User: The target is a DUF3783 domain-containing protein from Eubacteriales: METVLLYQIKGTKTAVLLKPVLLKLGIRVRIVEPEQYLQSIGFLAGNKAFAESPEAYDGAGFDEPMMVMAGFSERKLDLFLTEMRRKKVPPIALKAIVTTQNQAWNSLQLYRELKEEHEKMKSYRK

The starting nanobody is: QVQLQESGGGLVQAGGSLRLSCAASGRVSKIYGAGWYRQAPGKERELVATITLIGNTNYADSVRGRFTIARDNAKNTVYLQMNSLNPEDTAVYYCNAQPIVGFAVSDIDYWGQGTQVTVSS

Predicted complex (target, then binder):
């Protein structure tokens, strides 16, 4: 079942506009709180092969929205991104798909890798 | 690095056809959204056509029925088939795409340098 992990999105226009899109498409949502940032992405996405970590994160984390998409087919990914645009959901700059490799990462690792890639992409659009 | 290169422009008589190509190269796993835009002298750039990852299309009213956007995902290439051209179609045509790089899905638009299409009377 498709699952979206959402970070740092509470109280935003994006959160308000994204909810009906997720409901329409039957996408499960999980709001990931900072104390969960040391859990594996696989665990957070509901993959039972990944055990819950007992360690809670108590650090600073990160302060910008991030969205992680797990279990999406190409069809469902296309439907989701198209519907977000149709409904004028503000862009979420940091978006990732879950892979075999990154599902073992925690949210802090994913954020750092995704942010680095995002900055590279920004530098090439000029 | 993601790069977009347009080709296929040129001079054509009214009523003729051209096929534009836009090839993505570099660090690109997929193109999930793409489109063609055009800009005539003294006018603002305007949308011509868009295509999604799975092939859903949209067209500006001025080109509907005459132009067809298509994609070849294996080649990371997007095409614009332009039929029944008229002088009002004269413009520089730009390819636009949103790539997926590794696991990163971006809203950042990449643009090609443009290809000139000139339709003579």
């Amino acid at each position: 079942m498709e699952t979206v992990l959402l970070y740092q999105i509470k109280g935003t226009k994006t959160a308000v506009l994204l909810k009906p899109v997720l409901l329409k498409l039957g996408i499960r949502v999980r709001i990931v709180e900072p104390e969960q940032y040391l859990q594996s992405i696989g665990f957070l996405a509901g993959n039972k092969a990944f055990a819950e970590s007992p360690e809670a994160y108590d650090g600073a984390g990160f302060d910008e929205p991030m969205m992680v998409m797990a279990g999406f087919s190409e069809r469902k990914l296309d439907l989701f991104l198209t519907e977000m645009r149709r409904k004028k959901v503000p862009p979420i700059a940091l978006k990732a798909i879950v892979t075999t490799q990154n599902q073992a990462w925690n949210s802090l690792q994913l954020y750092r890798e995704l942010k680095e890639e995002h900055e590279k992409m920004k530098s090439y659009r000029k | 690095q993601v790069q977009l290169q347009e080709s296929g422009g040129g001079l054509v008589q009214a009523g003729g056809s051209l096929r534009l190509s836009c090839a993505a190269s570099g660090r690109v796993s997929k193109i999930y959204g793409a489109g063609w835009y055009r800009q005539a002298p003294g006018k603002e750039r305007e949308l011509v056509a868009t295509i999604t990852l799975i092939g859903n299309t949209n067209y500006a009213d001025s080109v509907r029925g005459r132009f067809t956007i298509a994609r070849d995902n294996a080649k990371n290439t997007v095409y614009l088939q332009m039929n029944s051209l008229n002088p009002e179609d004269t413009a520089v045509y730009y390819c636009n795409a949103q790539p997926i790089v590794g696991f990163a899905v971006s809203d950042i638009d990449y643009w090609g340098q443009g290809t000139q299409v000139t339709v003579s009377s």

Where do they meet?

Expert: In sequential numbering along each chain, CDR1 and CDR2 meet the target helix spanning E74 to R85, while CDR3 pairs with the strand at K95 to I97 and touches the helix spanning L110 to M121. All structures and binding outcomes here are computed, not measured. Substituted residues are always the nanobody's, and their partners the target's. Each mutant is made from and compared with the template, the best design so far.

User: What about I to R at position 54 and F to L at 103?

Expert: I54 touches R75 and D78; F103 sits among A96, I97, W105, L110, E113 and L114. The pair is predicted to be strongly deleterious. No reliable pose emerges, so lost hydrophobic packing is only a guess.

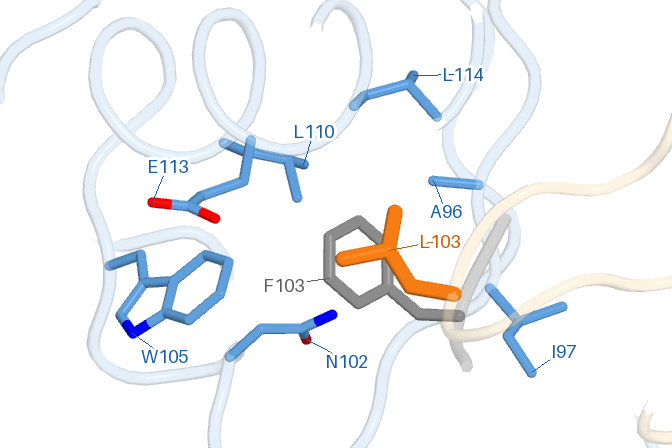
F to L at 103 near target W105 and L114, with the old side chain gray, the new orange and the target blue. Only one of the repeated predictions is pictured each time, with dashes for its possible hydrogen bonds; the text follows the consensus of the predictions, so the two can differ.

User: V to E at position 105 and I to F at 108?

Expert: V105 touches M69 and K95; I108 touches M121, K122 and R125. By the model, binding is far less likely. The placement is uncertain, but burying glutamate could be costly.

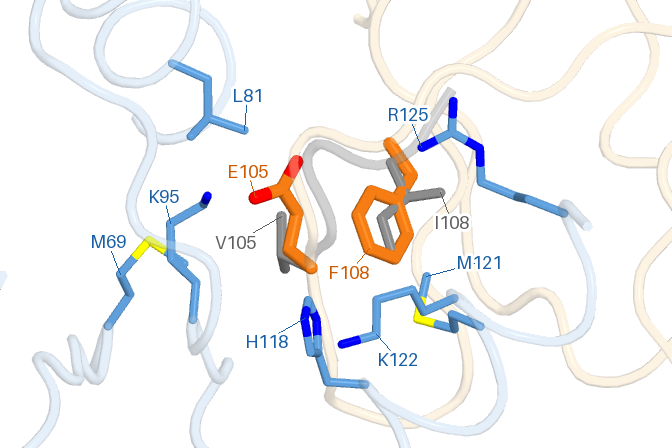
V to E at 105 and I to F at 108, near target M69, K95 and M121.

User: I to F at position 54 and V to I at 105?

Expert: I54 lies against R75 and D78, V105 against M69 and K95. The prediction is deleterious. I105 additionally reaches L77, L81 and I97, but F54 stops packing against D78, perhaps fitting the helix poorly.

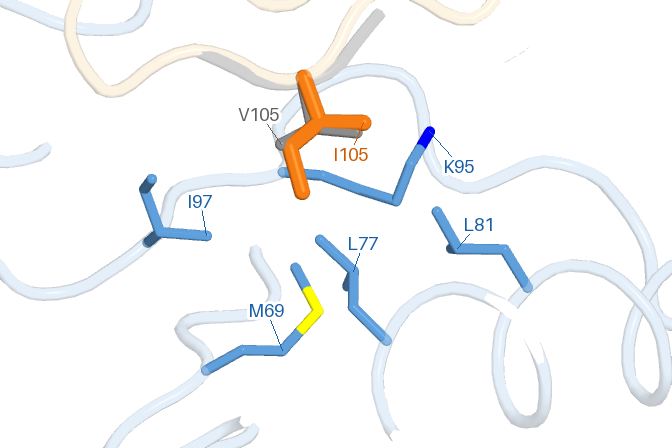
V to I at 105, near target L77, L81 and I97.

User: G to L at position 33 and Q to G at 98?

Expert: G33 in CDR1 has no stable contact, and Q98 in CDR3 grazes R85. This mutant is more likely to bind, by the model, and becomes the template. L33 rests against R85, possibly in room freed by G98. Nanobody Y37 gains a hydrogen bond to R85, and nanobody Q1 a backbone bond to K120.

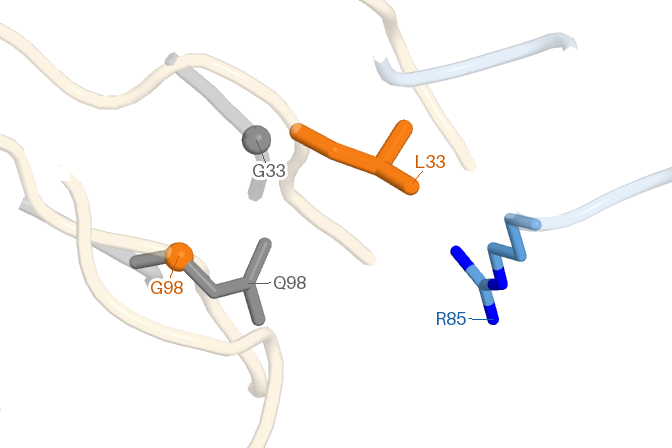
G to L at 33 and Q to G at 98, near target R85.

User: Y to F at position 32, I to F at 54 and V to I at 105?

Expert: Y32 touches L81; I54 touches R75 and D78; V105 touches M69, K95 and I97. The model makes binding much less likely and finds no dependable pose. The latter two substitutions cost less on the earlier template, hinting that the tyrosine hydroxyl matters.

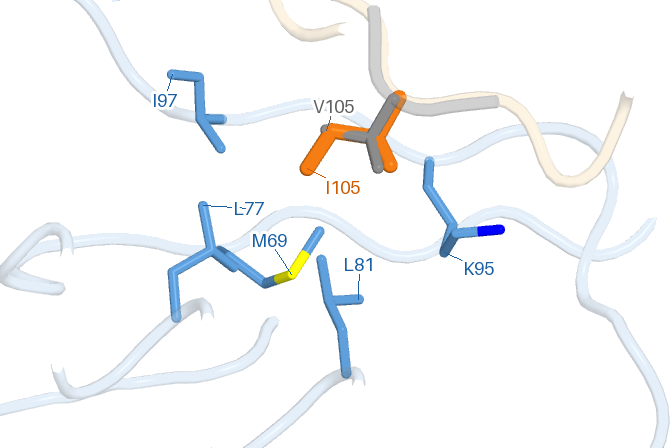
V to I at 105, near target M69 and K95.

User: F to L at position 103 and A to V at 104?

Expert: F103 fills the pocket by W105, and A104 touches E117. Together they are predicted to be deleterious. V104 adds L114 and M121, but L103 loses E113; leucine may fill the pocket less well.

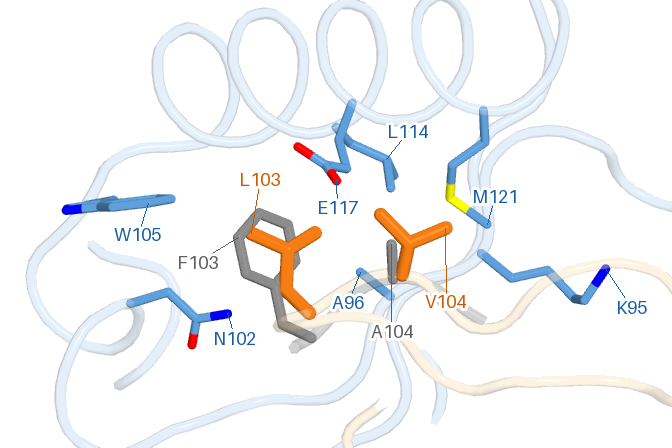
F to L at 103 and A to V at 104, near target W105, L114 and E117.

User: L to V at position 33 and Y to R at 110?

Expert: L33 meets R85; Y110 lies along M121 to S123, hydrogen-bonding to the M121 backbone. Binding becomes less likely, by the model. V33 hardly reaches R85, and R110 trades the tyrosine's contacts for probable repulsion from R125.

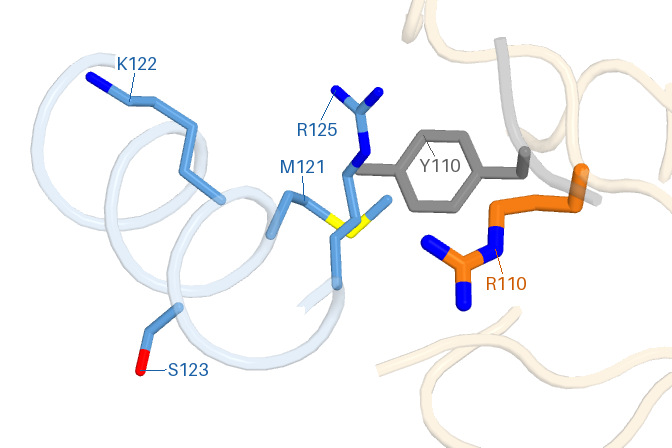
Y to R at 110, near target M121 and R125.

User: Y to D at position 32 and L to I at 33?

Expert: Y32 rests on L81, L33 on R85. The predicted effect is deleterious. I33 keeps its contact and D32 forms a salt bridge with R85, but losing L81 and approaching the acidic D78 may outweigh that.

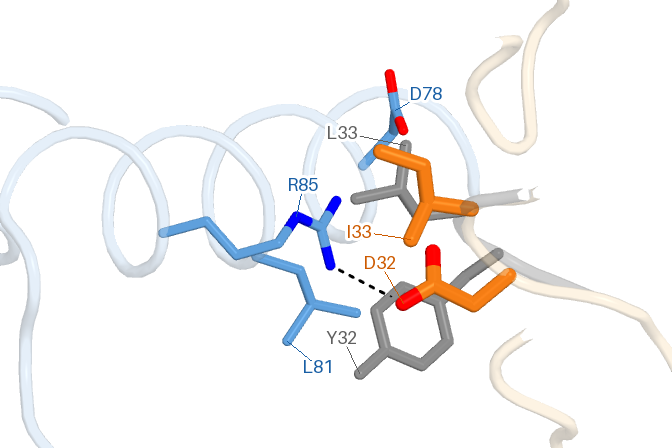
Y to D at 32 and L to I at 33, near target D78, L81 and R85.

User: I to V at position 54 and D to R at 107?

Expert: I54 contacts R75 and D78; D107 touches P91 and forms a salt bridge with K95. This mutant is far less likely to bind, by the model. Its pose is unresolved, though charge reversal beside K95 is a plausible cause.

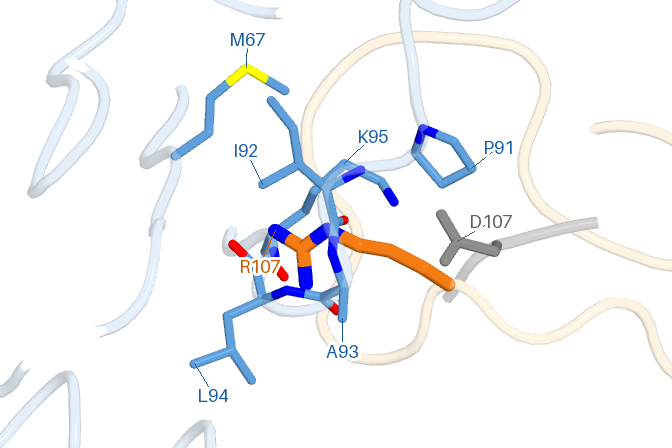
D to R at 107, laid onto the template's pose near target P91 and K95.

User: L to Q at position 33 and I to D at 54?

Expert: L33 covers R85, and I54 covers R75 and D78. The substitutions are predicted to be deleterious. Q33 hydrogen-bonds to D78 and T82, while D54 pairs with R75 but nears D78. These polar bonds may not repay the repulsion and lost packing.

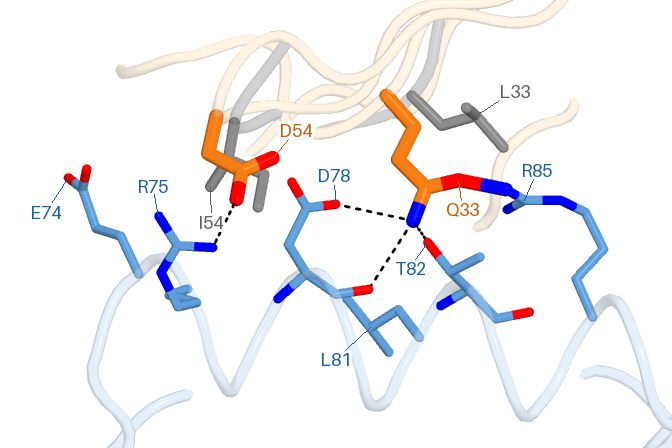
L to Q at 33 and I to D at 54, near target R75, D78 and T82.

User: I to K at position 54 and Y to Q at 110?

Expert: I54 sits on R75 and D78, Y110 on M121 to S123. The prediction is strongly deleterious, with no trustworthy pose. Lysine may repel R75, and glutamine lacks the ring's packing surface.

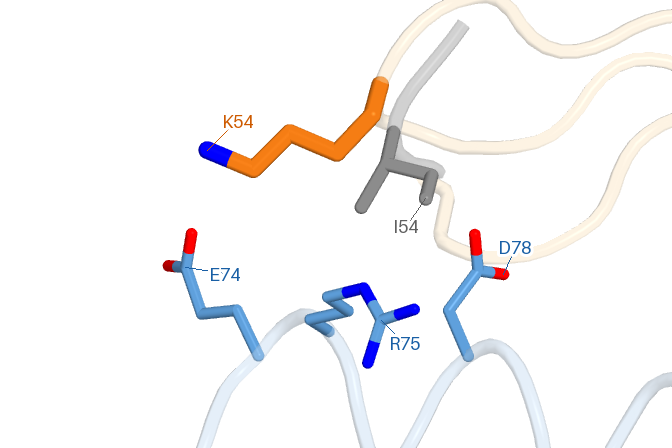
I to K at 54, near target E74, R75 and D78.

User: R to K at position 27 and Y to R at 32?

Expert: R27 in CDR1 forms a salt bridge with E117, and Y32 touches L81. By the model, the mutant is much less likely to bind. K27 loses the bridge, and R32 keeps L81 but brings positive charge near R85; either could hurt.

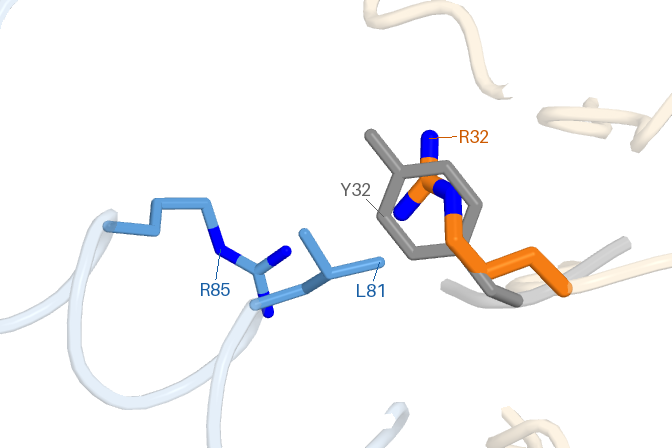
Y to R at 32, near target L81 and R85.

User: I to L at position 31 and N to R at 56?

Expert: Neither I31 in CDR1 nor N56 in CDR2 has a lasting contact. The pair is predicted to be beneficial, and both enter the template. L31 still makes no stable contact, while R56 forms a salt bridge with D78. That may help, though neither substitution is tested alone.

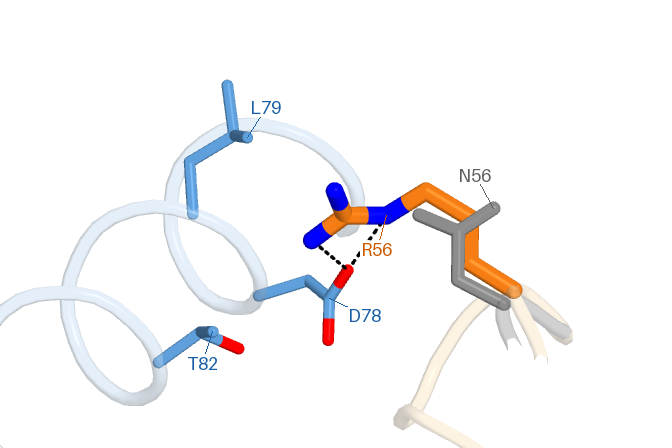
N to R at 56, near target D78, L79 and T82.

User: Y to F at position 32 and R to K at 56?

Expert: Y32 contacts L81, and R56 pairs with D78. The model rates binding far less likely. F32 retains L81, whereas K56 loses the bridge and sits near the positive R75. That shift or the missing hydroxyl could be responsible.

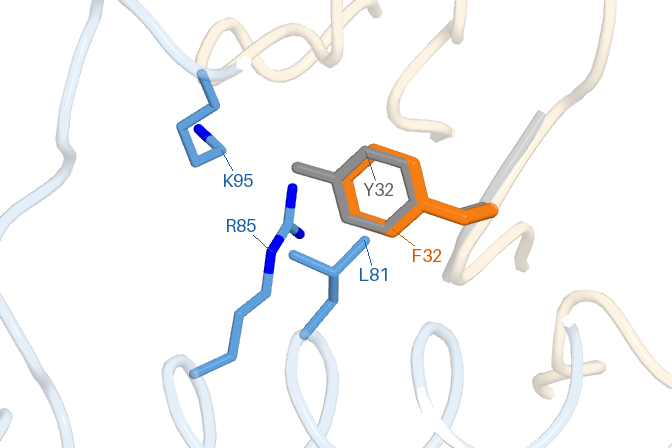
Y to F at 32, near target L81, R85 and K95.

User: R to S at position 56 and V to T at 101?

Expert: R56 pairs with D78; V101 in CDR3 touches E117 and M121. This combination is predicted to be deleterious. T101 hydrogen-bonds to E117, but S56 loses hold of D78, which may be the greater cost.

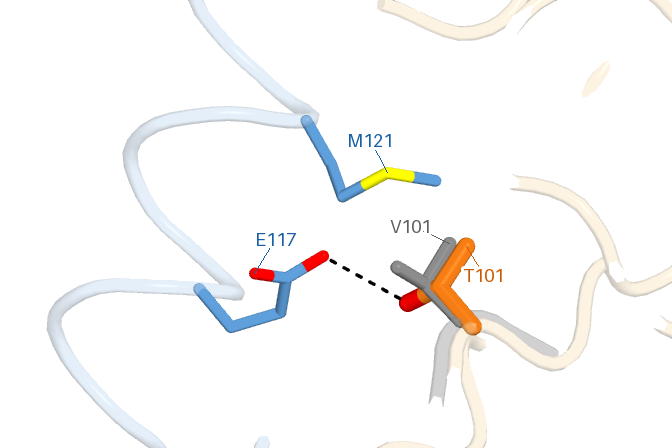
V to T at 101, near target E117 and M121.

User: Y to Q at position 32 and I to P at 54?

Expert: Y32 meets L81, and I54 now spans E74, R75 and D78. Binding is much less likely, by the model. Q32 only brushes L81 and R85, and P54 loses E74, suggesting poorer packing along the helix.

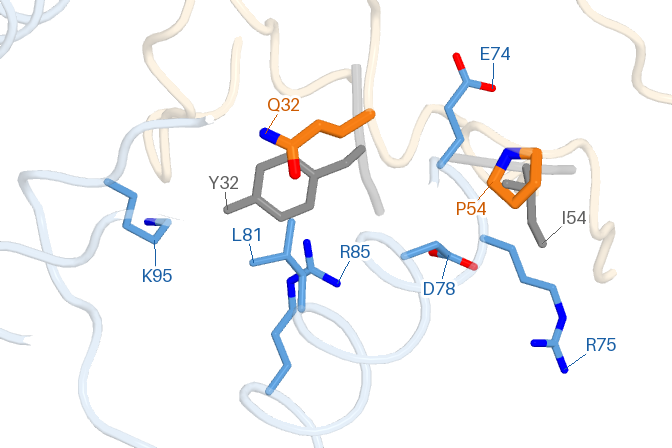
Y to Q at 32 and I to P at 54, near target E74, D78 and L81.

User: I to Y at position 54 and F to M at 103?

Expert: I54 touches E74, R75 and D78; F103 occupies the W105 pocket. A deleterious effect is predicted. Y54 loses E74, and M103 gains N102 but loses L110, so both may fit less snugly.

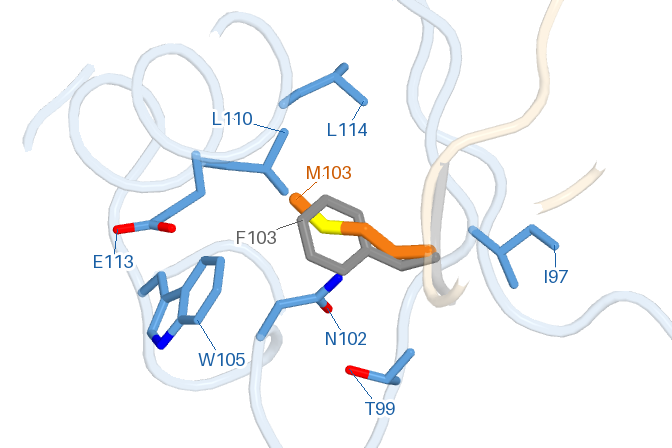
F to M at 103, near target N102, W105 and L110.

User: S to D at position 29, P to V at 99 and V to T at 101?

Expert: S29 and P99 lack stable contacts; V101 touches E117 and M121. The model finds this mutant more likely to bind, making it the template. D29 has no steady partner, while V99 and T101 both touch M121. Packing there may help, but the three effects cannot be separated, and T101 also appears in a losing mutant.

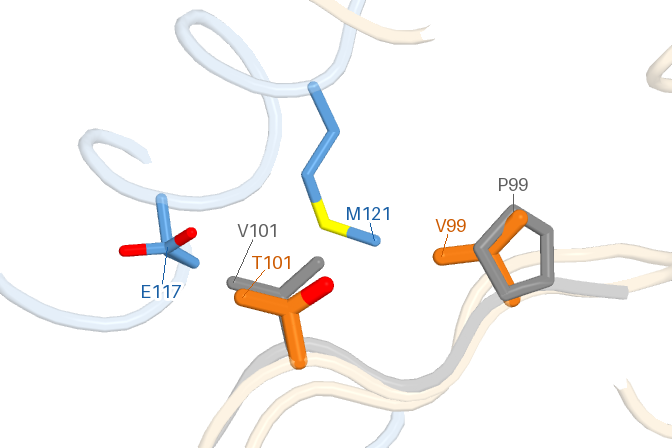
P to V at 99 and V to T at 101, near target E117 and M121.

User: Which design is best overall?

Expert: That mutant, which by the model is far more likely to bind than the start: QVQLQESGGGLVQAGGSLRLSCAASGRVDKLYLAGWYRQAPGKERELVATITLIGRTNYADSVRGRFTIARDNAKNTVYLQMNSLNPEDTAVYYCNAGVITGFAVSDIDYWGQGTQVTVSS

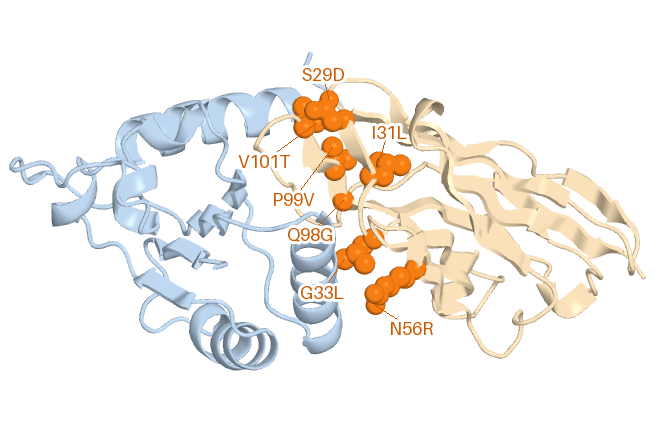
The final complex, target pale blue and nanobody pale orange, with side chains that differ from the start as orange spheres.

User: What does this target want from a binder?

Expert: The predictions favor a CDR3 that pairs its backbone with the target strand, with phenylalanine at 103 in the pocket, valine at 105 against M69, an acid at 107 facing K95, and nanobody V99 and Y110 around target M121. Along the E74 to R85 helix, they favor tyrosine at 32, leucine at 33 and isoleucine at 54. Arginine is favored at 27, opposite E117, and at 56, although in the final complex R56 lacks its D78 bridge and lies near target R75.

Because substitutions come in groups, these preferences are inferences. The predictions argue against shrinking the aromatic residues, adding like charges near target D78, R85 or K95, and trading hydrophobic packing for polar bonds.